# A two-helix minibinder against a CinA domain protein

An aspartate sits one helical turn from an arginine at this site on a CinA domain protein from Pseudomonadota. Nearby lie leucines, a valine and a histidine-bearing strand. The starting design, a 64-residue minibinder, laid two helices across this surface. All structures and binding effects here were computed, not measured, and may be mistaken.

Target: MEAESTVIVSPHEPDLAGLSALVYDLGERLLASERKLCTIESCTGGGIAQAITDVPGSSGWFECGWVAYSNAAKTRMVGVPAELIEQHGAVSEAVARAMVEGGLAHCDADLALSVTGIAGPGGGSVDKPVGTVCFGWQERGQDARVETCHFDGERHDVRLQAMLHALSALLVHEAA

Starting design: MKKELKIIERRIEALEFIKEMDEKYLKKNEGDDSKGVKNFKERYKKVKKELKKYKKIRKKLRKQ

Predicted complex (target, then binder):
Amino acid sequence: MEAESTVIVSPHEPDLAGLSALVYDLGERLLASERKLCTIESCTGGGIAQAITDVPGSSGWFECGWVAYSNAAKTRMVGVPAELIEQHGAVSEAVARAMVEGGLAHCDADLALSVTGIAGPGGGSVDKPVGTVCFGWQERGQDARVETCHFDGERHDVRLQAMLHALSALLVHEAA
Amino acid sequence: MKKELKIIERRIEALEFIKEMDEKYLKKNEGDDSKGVKNFKERYKKVKKELKKYKKIRKKLRKQ
Repeated sequence: MEAESTVIVSPHEPDLAGLSALVYDLGERLLASERKLCTIESCTGGGIAQAITDVPGSSGWFECGWVAYSNAAKTRMVGVPAELIEQHGAVSEAVARAMVEGGLAHCDADLALSVTGIAGPGGGSVDKPVGTVCFGWQERGQDARVETCHFDGERHDVRLQAMLHALSALLVHEAA
Repeated sequence: MKKELKIIERRIEALEFIKEMDEKYLKKNEGDDSKGVKNFKERYKKVKKELKKYKKIRKKLRKQ
């Protein structure tokens, strides 16, 4: 047998294995239902799209993704009204909803997910501390679902938790 | 059968991971009655129900 029986686990390696498990099962479900996904990411910086495309065969169920990092990019890329951002802030359920609506309006995907949040170390406020992340999920033809979460940890912890939550919630609710 | 078992095992693995994440989040937010925490509680219940279902299926497939 191979001498490679020892497993070295760091604080972040179990989360990466879990992320892979989520993506494999999500892909299986979407392929079985002949549905495609698009992603609209801000604070996660394209990490969700990266995780998806790490899995061979993801082109069968992943349509496209945007990294709409600036406020102007959210408007220009996926049609989020600038007034909405001014009124609620980029980290808001209103903007997360507009991001998934815009994603579905700009491609042929059947499902969309969006993530906009404050990964830190800066950018937080009393009302929206560092670790605040807003999500959107939408199936074409249905109302979007939105959520606000508060995650602990440093910048990389917040980003990873946001990625995991976005994919987990999609798998459990929209991809069921 | 072997293909079906692999699919079910992957699904269980994904759901176990989600369950673990939900447990950590709910423990950190114990006593919080916000809409966000209530959503996690509902997801946690659904994940546990789905896990029970797929573990029964896995048990049947392993006997074949």

Each mutant was made from the best design so far and compared with it. Changes always refer to binder residues.

## 1. Ile18→Glu + Lys28→Arg

This pair of helix 1 changes was predicted to weaken binding greatly, and no reliable complex emerged. Ile18 had rested against the target's Leu22, Ser168 and Val172, while Lys28 formed a salt bridge with target Asp152. Burying a carboxylate on that largely nonpolar patch was the likelier problem, since arginine keeps lysine's charge, but the changes were not separated.

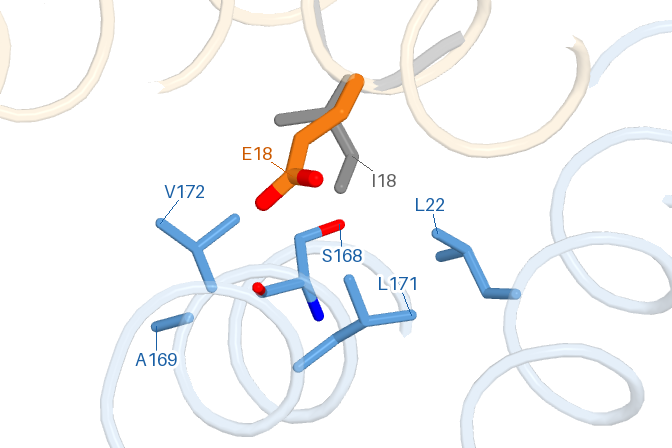
Ile18→Glu overlaid on the earlier pose, with the old side chain gray, the new one orange and target residues, including Leu22, Ser168 and Val172, blue. Only one of the repeated predictions is pictured each time, with dashes for its possible hydrogen bonds; some don't hold up in repeat predictions, and the text doesn't count them.

## 2. Ile7→Val + Gly36→Asp

Predicted binding improved, and both changes were carried forward. Position 7 in helix 1 only grazed target Glu28 with either side chain. In helix 2, Gly36 had brushed target Glu147 and Thr148, whereas Asp36 hydrogen-bonded to target His150. Meanwhile, binder Tyr25 lost its hold on His150 and Phe151. The new bond may have helped, though neither change was tested alone.

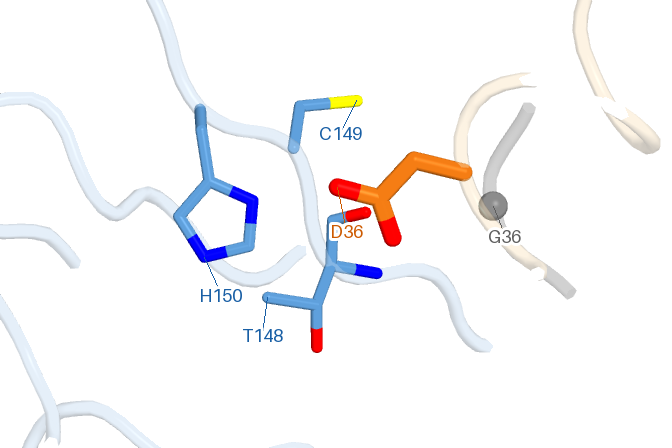
Gly36→Asp beside target Thr148, Cys149 and His150.

## 3. Leu15→Tyr + Asp36→Pro

Computed binding went down. Tyr15 in helix 1 settled against target Leu171, which leucine had hardly reached. Pro36 touched target Cys149 but could not keep the His150 hydrogen bond, and the neighboring binder residues Lys35 and Asn39 lost their contacts. Proline may have disturbed helix 2, although the tyrosine could share the blame.

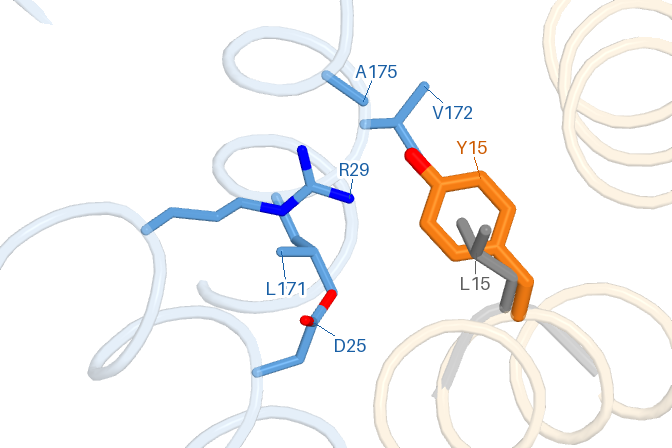
Leu15→Tyr near target Arg29, Leu171 and Val172.

## 4. Arg11→Asn + Tyr25→His

The calculation strongly disfavored this mutant and found no dependable pose. Arg11 in helix 1 had lain against target Asp25 and Arg29, forming a salt bridge with the aspartate despite the like charge nearby. Tyr25 was only skimming target His150. Short, neutral asparagine cannot replace that bridge, making it the more plausible cause.

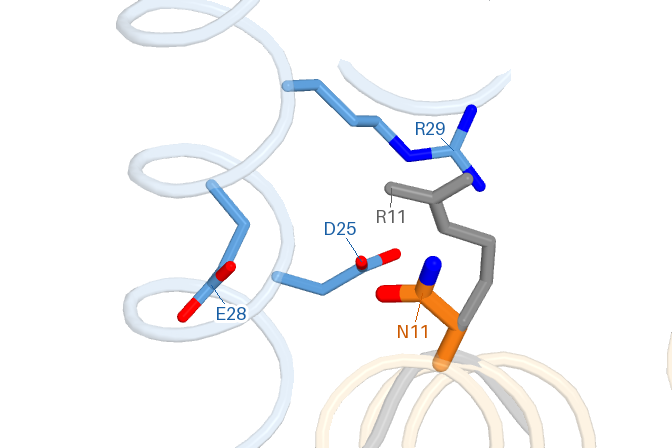
Arg11→Asn overlaid on the earlier pose, near target Asp25, Glu28 and Arg29.

## 5. Lys35→Ile + Lys46→Gln

These helix 2 changes reduced predicted binding. Ile35 gave up a salt bridge with target Glu93 and found no lasting partner. Gln46 still leaned on target Val172 but lacked lysine's hydrogen bond to its backbone. New contacts from binder Asp36 to the target strand evidently did not compensate, and the cost could not be assigned to either change.

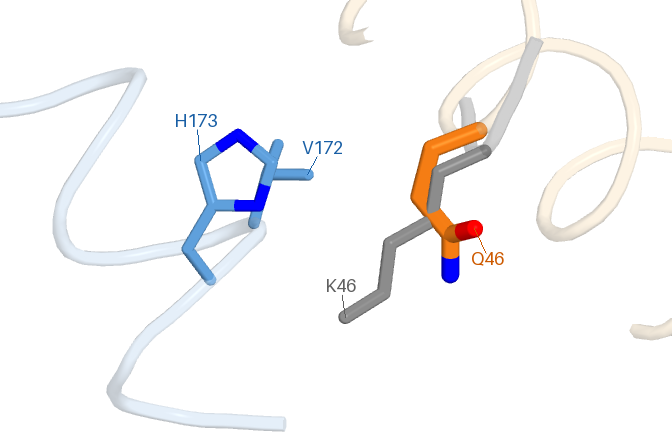
Lys46→Gln beside target Val172 and His173.

## 6. Phe17→Tyr

Computed binding fell sharply. Phe17 in helix 1 had nestled against the target's Asp15, Gly18, Leu22 and Leu164. Tyrosine added a hydrogen bond to Asp15 and lost touch with Leu22. The longer, hydroxyl-tipped side chain may have fitted awkwardly, but the contacts alone did not account for so large a drop.

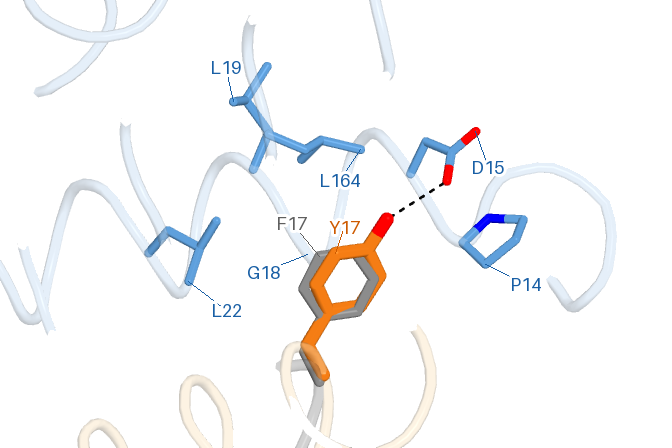
Phe17→Tyr among target Asp15, Gly18, Leu22 and Leu164.

## 7. Met21→Phe

This change was predicted to strengthen binding and joined the best design so far. From helix 1, methionine had reached only target Leu164, while the ring also covered Gln161 and His165. A broad, rigid side chain probably filled this space better. Binder Tyr25 regained target Phe151 and its hydrogen bond to the His150 backbone, while binder Asp36 lost its own bond to His150.

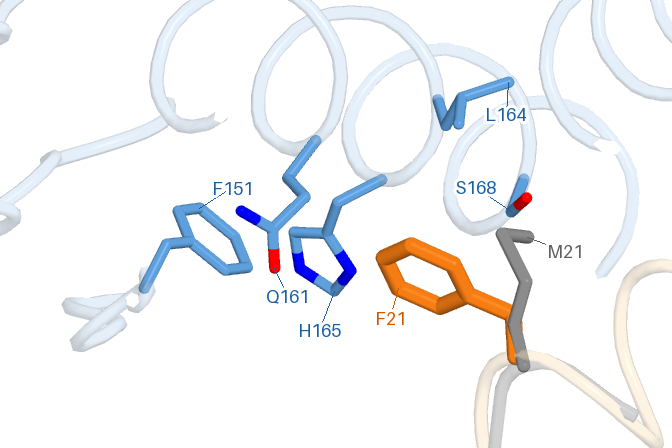
Met21→Phe beside target Gln161, Leu164 and His165.

## 8. Glu50→Gln

Predicted binding was greatly reduced, with no trustworthy pose. Glu50 in helix 2 had no persistent contact with the target, so the interface offered no direct explanation. Its charge might have supported the lysine-rich binder's fold or offset nearby target Arg29, but both ideas are conjecture.

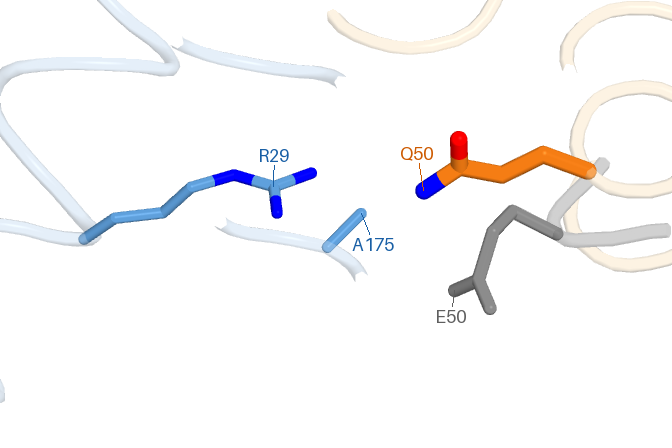
Glu50→Gln with target Arg29 and Ala175.

## 9. Tyr25→Phe

Predicted binding was essentially unchanged, and tyrosine was retained. Removing the hydroxyl abolished the hydrogen bond to the backbone of target His150, but the ring stayed against target Phe151. Amid small gains and losses elsewhere, that bond appeared dispensable.

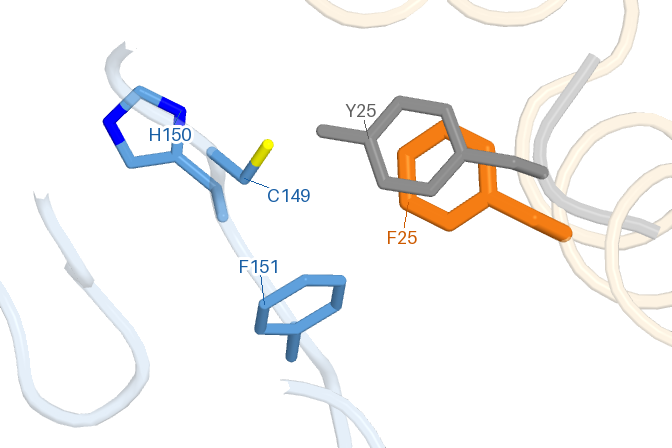
Tyr25→Phe beside target Cys149, His150 and Phe151.

## 10. Glu13→Ala

Computed binding held about level, so glutamate stayed. Glu13 in helix 1 had lain against target Ala21, which the shorter alanine scarcely reached. A methyl group offers a carboxylate no polar partner, and this contact probably contributed little.

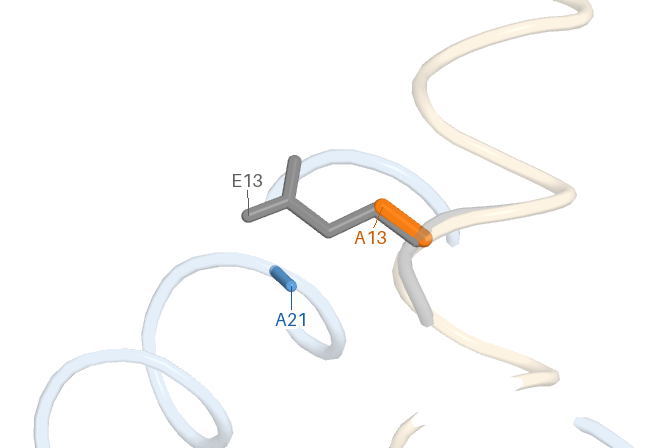
Glu13→Ala opposite target Ala21.

## 11. Arg11→Gln

Glutamine was strongly disfavored by the calculation, leaving no credible complex. It can donate hydrogen bonds but lacks the charge and reach with which arginine engaged target Asp25. Even relief from the like charge of target Arg29 apparently could not offset losing the salt bridge.

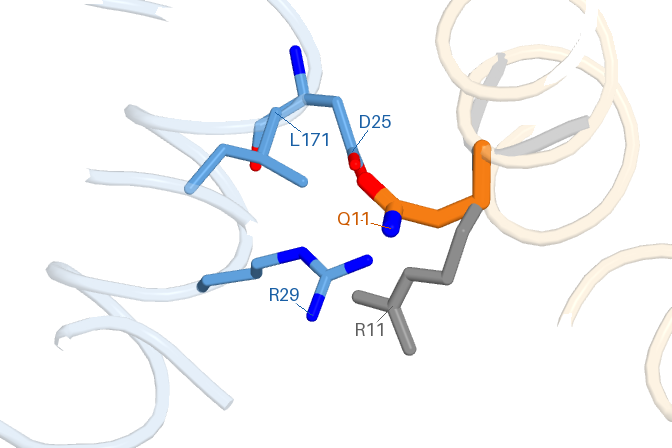
Arg11→Gln overlaid on the earlier pose, near target Asp25, Arg29 and Leu171.

## 12. Arg11→Met

Computed binding again dropped steeply, and the pose was uncertain. Methionine mimics the long aliphatic stem that arginine laid against target Asp25 and Arg29, but has no charged tip. Packing alone therefore seemed insufficient here.

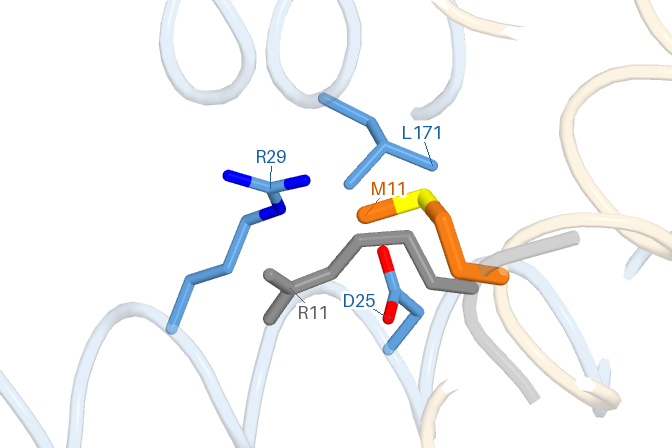
Arg11→Met near target Asp25, Arg29 and Leu171.

## 13. Phe17→His + Lys35→Gln

The calculation rated this mutant about equal, and it was not adopted. His17 kept target Gly18 and picked up target Ala17, but left Leu22 and Leu164. Gln35 lost the salt bridge to target Glu93. Since those losses were tolerated, separation from Leu22 seemed a poor explanation for the earlier tyrosine result, although that mutant still carried Met21.

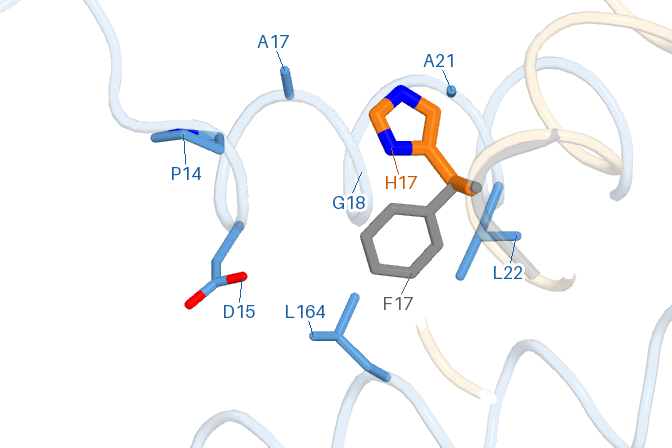
Phe17→His near target Ala17, Gly18, Leu22 and Leu164.

## 14. Lys35→Ser

Predicted binding hardly moved, and lysine remained. Serine had no stable contact in place of the bridge to target Glu93, while binder Asn39 gained a hydrogen bond to target Glu147. The bridge thus looked optional, suggesting that the drop in mutant 5 came from isoleucine itself or from Gln46.

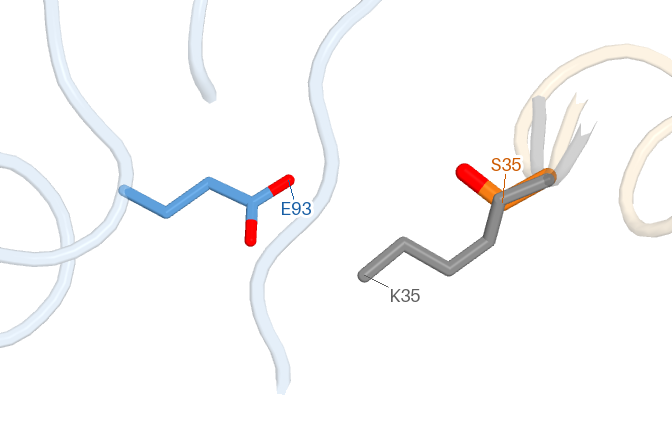
Lys35→Ser near target Glu93.

## 15. Val7→Ala + Phe17→Ser

Computed binding stayed much the same, and neither change was kept. Position 7 still only grazed target Glu28. Ser17 touched just Gly18, abandoning the target's Leu22 and Leu164, while binder Phe21 gained contact with target Phe151. With Phe21 present, a ring at position 17 appeared unnecessary.

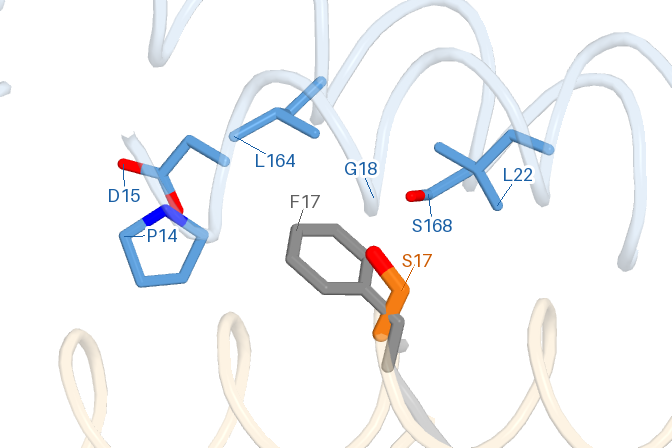
Phe17→Ser near target Gly18, Leu22 and Leu164.

## 16. Arg11→Gln + Lys35→Tyr

This combination was predicted to weaken binding severely and yielded no convincing pose. It removed the salt bridges to target Asp25 and Glu93. Arg11→Gln alone had produced a similar result, so tyrosine brought no rescue and its own effect was hidden.

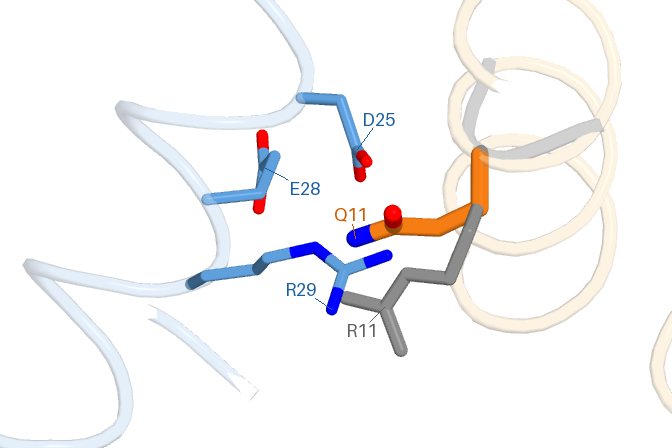
Arg11→Gln overlaid on the earlier pose, near target Asp25, Glu28 and Arg29.

## What the target wants from a binder

The best design overall was mutant 7, carrying Ile7→Val + Gly36→Asp + Met21→Phe. Its predicted binding exceeded that of the start, and its interface was modelled with confidence.

Final design: MKKELKVIERRIEALEFIKEFDEKYLKKNEGDDSKDVKNFKERYKKVKKELKKYKKIRKKLRKQ

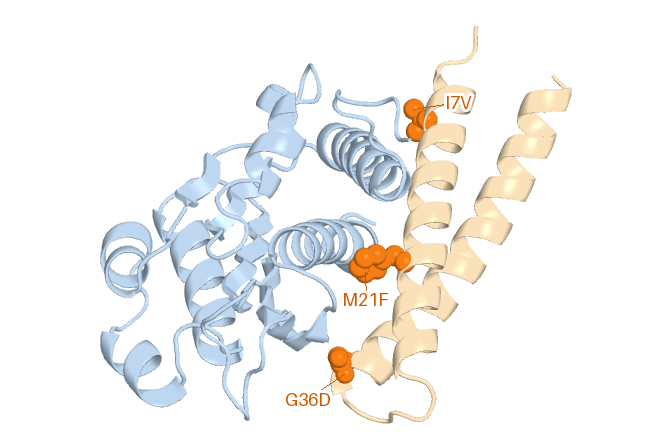
The final complex, with the target pale blue, the binder pale orange and side chains that differ from the start as orange spheres.

The predictions favored arginine at binder position 11, paired with target Asp25, and phenylalanine at 21, spread across target Gln161, Leu164 and His165. They were consistent with a nonpolar residue at 18, facing target Leu22 and Val172, and a ring at 25 against target Phe151. Val7 and Asp36 were favored as a pair, and Glu50 mattered for unexplained reasons. Binder Phe40 and Arg43 also met target His165 but were never varied.

Positions 13, 17 and 35 tolerated small side chains with little computed cost. The predictions argued most strongly against neutral residues at 11, tyrosine at 17 and glutamine at 50. Glutamate at 18, proline at 36 and glutamine at 46 also warrant caution, though each was disfavored only alongside another change.